Engineer: This site mixes greasy side chains with charged and polar ones, mostly along strands, so a binder has to cover nonpolar surface without stranding polar groups away from water. The target is probable small nuclear ribonucleoprotein G, and the binder is an antibody Fv.

Target sequence: MSKAHPPEVKKYMDKRMMLKLNGGRAVTGILRGFDPFMNVVLDDTVEECKDNTKNNIGMVVIRGNSIVMVEALDRV

Starting Fv: VH: QVQLVQSGAEVKKPGASVKVSCKASGYDFAFFFMHWVRQAPGQGLEWMGYILPLFNIIKYNEKFRGKATMTSDTSASTAYMELSSLRSDDTAVYYCARGADLGRYFAYWGQGTTVTVSS VL: DIVMTQSPSTLSASVGDRVTITCKASQDISSNLAWYQQKPGKAPKLLISDASTLQSGVPSRFSGSGSGTEFTLTISSLQPDDFATYFCQQYNSDPLTFGQGTKLEIK

HC and LC mark the heavy and light chains, each numbered sequentially. What do the comparisons rest on?

Analyst: Every structure, and every verdict on whether binding rises, falls or holds, is computed rather than measured.

Engineer: The first round is HC Phe31 to Leu, in CDR-H1. How does it fare?

Analyst: It is predicted to bind better and becomes the working design. The ring rests against target Asn39 and Arg63, while leucine keeps only Asn39. Also lost are HC Asp28's salt bridge to target Arg63, HC Tyr50's contact with target Met59 and LC Asn92's hydrogen bond to target Asn56. These losses don't explain the gain.

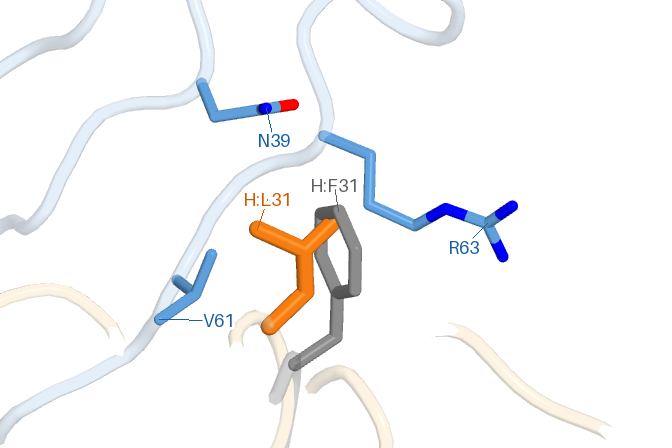
HC Phe31 to Leu, with the old side chain gray, the new one orange, and target Asn39, Val61 and Arg63 blue. Dashes in these pictures mark polar contacts in a single prediction; the discussion ignores those that don't recur across predictions.

Engineer: What about HC Leu54 to Ser with HC Phe55 to Lys, in CDR-H2?

Analyst: The pair is predicted to bind far worse. In the working design, HC Phe55 lies over target Gly33, Phe34 and Val41, while HC Leu54 grazes target Asp35, Asn39 and Val41. The variant cannot be placed reliably. Losing nonpolar cover is a plausible cause, but neither replacement can be singled out.

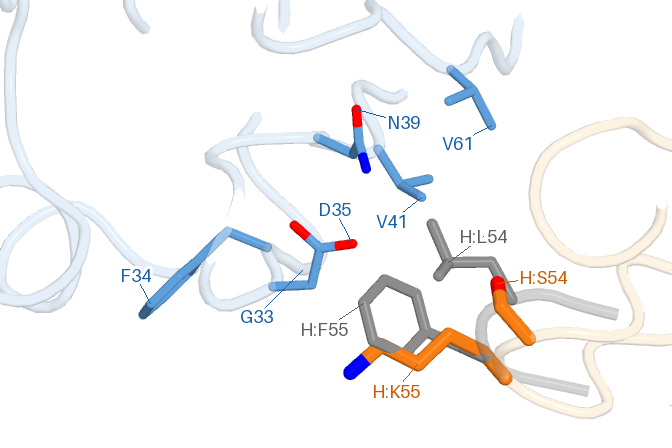
HC Leu54 to Ser and Phe55 to Lys, overlaid on the earlier pose, near target Gly33, Phe34, Asp35 and Val41.

Engineer: And HC Phe33 to Tyr, in CDR-H1, with HC Phe55 to Ile?

Analyst: Predicted binding is far worse, with no dependable arrangement of the complex. HC Phe33 normally sits against target Met59 and Val60. This round adds a hydroxyl to one interface ring and removes another ring altogether, so either could be responsible.

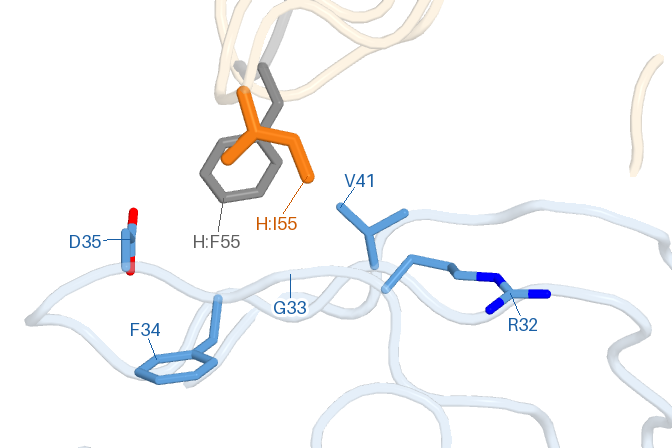
HC Phe55 to Ile beside target Gly33, Phe34 and Val41.

Engineer: What does HC Phe55 to Arg do alone?

Analyst: It is predicted to bind far worse, and its placement is uncertain. Target Gly33 has no side chain, which probably lets a flat ring settle close to the strand, beside target Phe34 and Val41. Arginine has a flat tip too, but its charge is costly to shield from water.

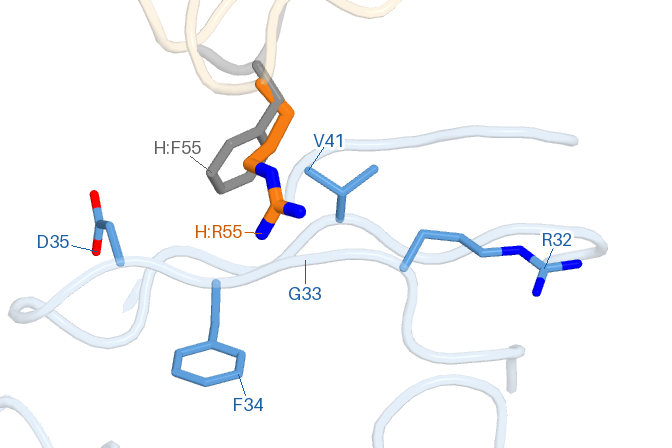
HC Phe55 to Arg with target Arg32, Gly33, Phe34, Asp35 and Val41.

Engineer: Back in CDR-H1, how about HC Leu31 to Gly?

Analyst: That is predicted to bind worse, so leucine stays. Glycine gives up the contact with target Asn39 and only skims target Val61 and Arg63. HC Asp28 regains its salt bridge to target Arg63 and HC Phe33 reaches target Val61, but these apparently cannot offset a missing side chain and perhaps a looser loop.

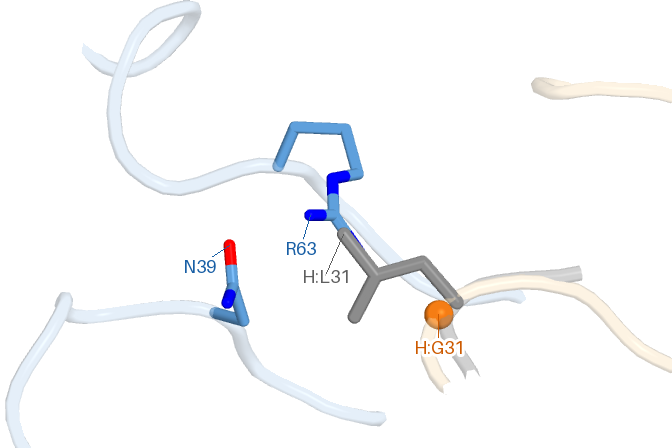
HC Leu31 to Gly near target Asn39 and Arg63.

Engineer: What happens with HC Phe33 to Glu?

Analyst: The variant is predicted to bind far worse. Its position is too uncertain to assign contacts, but the ring's partners, target Met59 and Val60, have nonpolar side chains. They would probably offer a carboxylate little in return for the water it sheds.

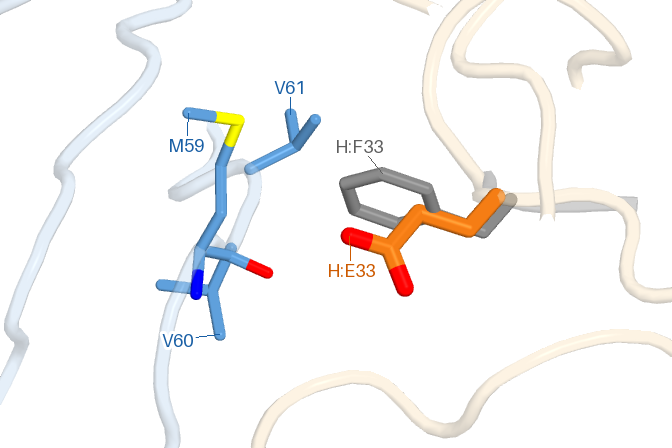
HC Phe33 to Glu beside target Met59, Val60 and Val61.

Engineer: Next is HC Asp101 to Glu, in CDR-H3, with LC Asn32 to Leu, in CDR-L1. How do they compare?

Analyst: Together they are predicted to bind better, and both enter the working design. LC position 32 trades a hydrogen bond to the backbone of target Asn56 for packing against target Asn55 and Asn56. HC Glu101 brushes target Val60 and Val61 as aspartate does, and now also Arg63. Even polar residues offer carbon surface for a leucine to cover, which may help, though the credit cannot be divided.

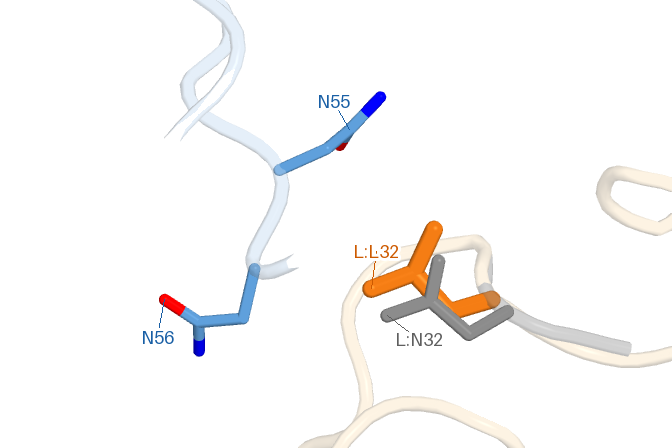
LC Asn32 to Leu with target Asn55 and Asn56.

Engineer: How does HC Leu52 to Phe, in CDR-H2, turn out?

Analyst: It is predicted to bind far worse. Leucine leans on target Val61, and the ring adds target Val41. HC Phe32, Phe33 and Tyr50 gain contacts with target Arg63, Val61 and Met59 respectively, while HC Ile57 loses target Met59. The extra bulk may force its neighbours into a poorer fit, so more contact need not mean a better interface.

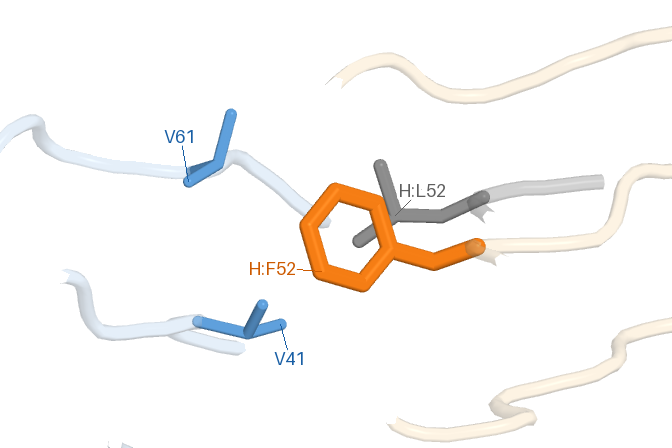
HC Leu52 to Phe next to target Val41 and Val61.

Engineer: And HC Leu54 to Val?

Analyst: Predicted binding is worse. Leucine lightly meets target Asp35, Asn39, Val41 and Val61, whereas the shorter valine grazes only Asp35. HC Glu101 gains a salt bridge to target Arg63, but the lost reach seems to matter more.

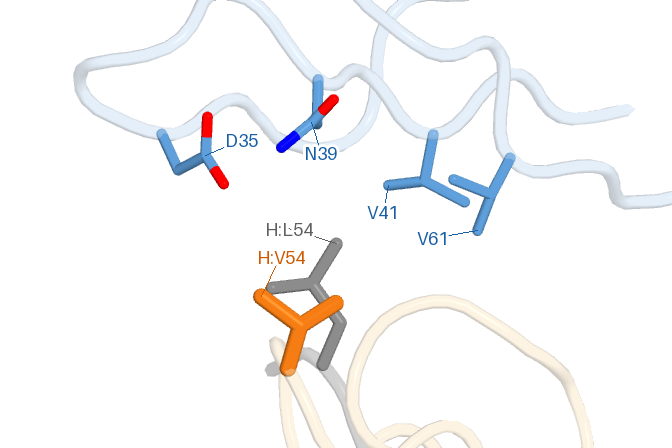
HC Leu54 to Val near target Asp35, Asn39, Val41 and Val61.

Engineer: What about HC Phe33 to Thr with LC Asn92 to His, in CDR-L3?

Analyst: This combination is predicted to bind far worse and has no trustworthy placement. Threonine probably cannot cover target Met59 and Val60 as the ring does. LC Asn92 only brushes target Asn56 in the working design, but histidine's share of the loss remains unknown.

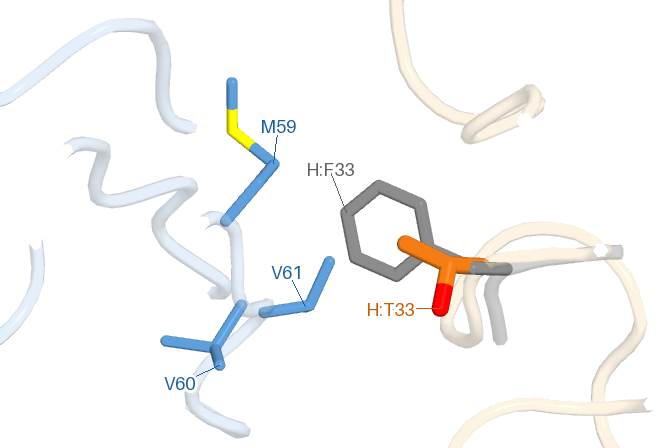
HC Phe33 to Thr with target Met59, Val60 and Val61.

Engineer: How does HC Leu54 to Lys fare?

Analyst: It is predicted to bind about the same, so leucine stays. In place of leucine's scattered light contacts, lysine lies along target Asp35 and forms a salt bridge with it. The charge pair may just repay the lost contacts and the cost of shedding water.

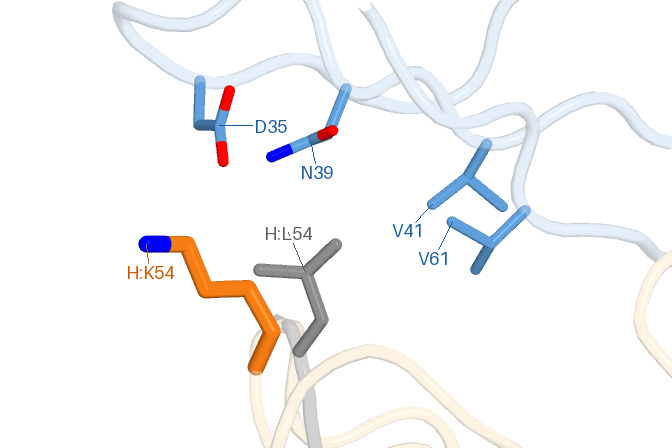
HC Leu54 to Lys beside target Asp35, Asn39, Val41 and Val61.

Engineer: What does HC Phe33 to Ala do?

Analyst: With alanine, the Fv is predicted to bind far worse. The packing against target Met59 and Val60 disappears, and the methyl group finds no lasting partner. Since alanine adds no charge, this suggests the ring's coverage matters in itself.

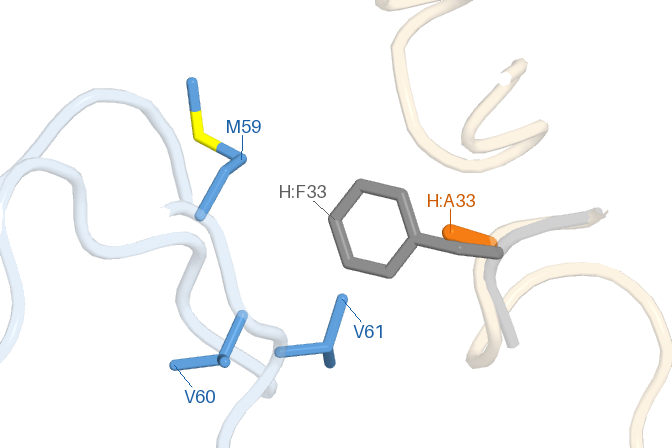
HC Phe33 to Ala near target Met59, Val60 and Val61.

Engineer: And HC Leu31 to Gln with LC Asn92 to Glu?

Analyst: The two together are predicted to bind far worse, leaving the complex poorly defined. Glutamine puts a polar group where leucine meets target Asn39, and glutamate brings a charge near target Asn56. Either might be unfavorable, and this round cannot separate them.

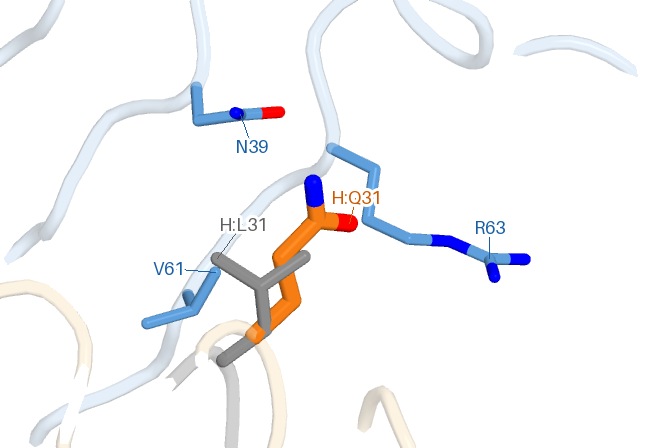
HC Leu31 to Gln with target Asn39, Val61 and Arg63.

Engineer: How about HC Gly103 to Arg, in CDR-H3?

Analyst: It is predicted to bind far better and joins the working design. Glycine has no persistent contact with the target, while arginine reaches target Glu47 and forms a salt bridge. Neighbouring HC Arg104 also gains hydrogen bonds to the backbone of target Asn56 and Ile57, and rests against that isoleucine. The new charge pair plausibly anchors the loop where its neighbour can engage the strand.

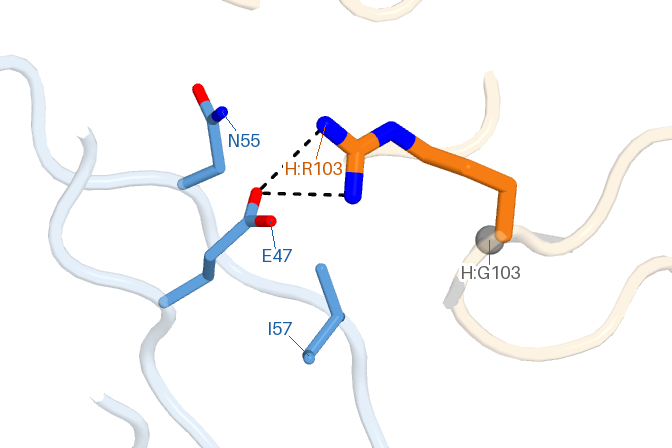
HC Gly103 to Arg with target Glu47, Asn55 and Ile57.

Engineer: What does HC Phe33 to Tyr do on its own?

Analyst: Predicted binding is far worse. Tyrosine keeps target Met59 and Val60, adds Val61 and hydrogen-bonds to the Met59 backbone. However, HC Arg104 and LC Asn92 lose their hydrogen bonds to target Asn56, and HC Arg104 loses its packing against target Ile57. Accommodating the hydroxyl may shift the Fv enough to disturb contacts elsewhere.

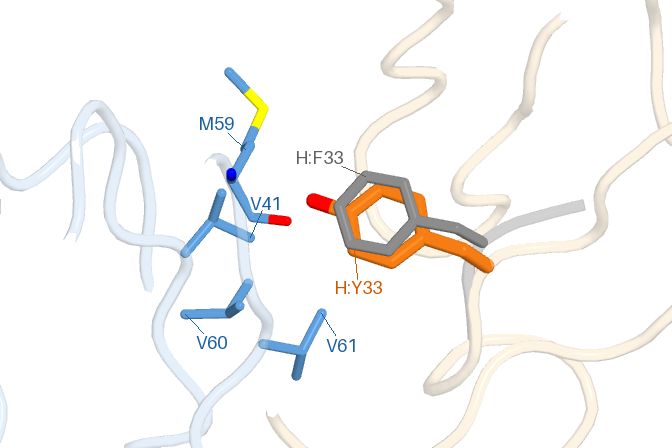
HC Phe33 to Tyr beside target Val41, Met59, Val60 and Val61.

Engineer: And HC Arg103 to Thr?

Analyst: That is predicted to bind far worse, so arginine stays. Threonine loses the salt bridge to target Glu47 and makes no stable contact, while HC Arg104 loses its hydrogen bonds to the backbone of target Asn56 and Ile57. This supports the idea that the two arginines work together.

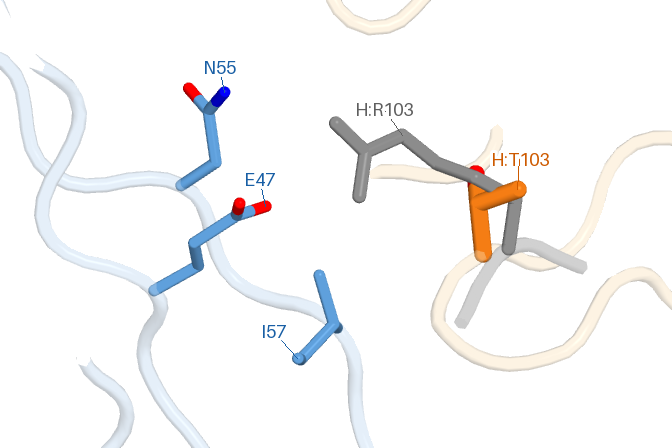
HC Arg103 to Thr near target Glu47, Asn55 and Ile57.

Engineer: Which design ranks best overall?

Analyst: The one carrying HC Phe31 to Leu, HC Asp101 to Glu, HC Gly103 to Arg and LC Asn32 to Leu. It is predicted to bind far better than the starting Fv, with a confidently modelled interface.

Final Fv: VH: QVQLVQSGAEVKKPGASVKVSCKASGYDFALFFMHWVRQAPGQGLEWMGYILPLFNIIKYNEKFRGKATMTSDTSASTAYMELSSLRSDDTAVYYCARGAELRRYFAYWGQGTTVTVSS VL: DIVMTQSPSTLSASVGDRVTITCKASQDISSLLAWYQQKPGKAPKLLISDASTLQSGVPSRFSGSGSGTEFTLTISSLQPDDFATYFCQQYNSDPLTFGQGTKLEIK

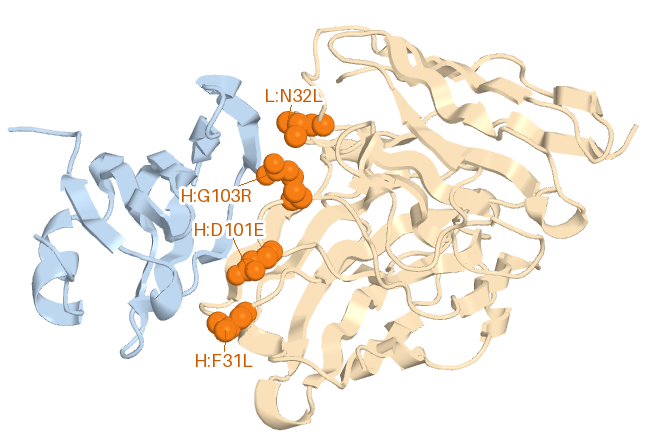
The whole final complex, with the target pale blue, the binder pale orange and the side chains that differ from the start as orange spheres.

Engineer: What does this target want from a binder?

Analyst: The predictions favor a closely fitted nonpolar core, with HC Phe33 on target Met59 and Val60, HC Phe55 over target Gly33, Phe34 and Val41, and HC Leu52 on target Val61. HC Ile57 and Leu102 add nonpolar cover, though neither is varied here. In CDR-H3, they favor arginine at HC 103 to reach target Glu47, with HC Arg104 bonding to the target's backbone.

Leucine does best of the side chains compared at HC 31, and HC 54 accepts leucine or lysine. HC Glu101 and LC Leu32 are supported only as a pair.

The predictions argue against shrinking the ring at HC 33 or making it polar, even by a hydroxyl. They also disfavor positive charge at HC 55, an aromatic ring at HC 52, and shorter side chains at HC 31, 54 or 103.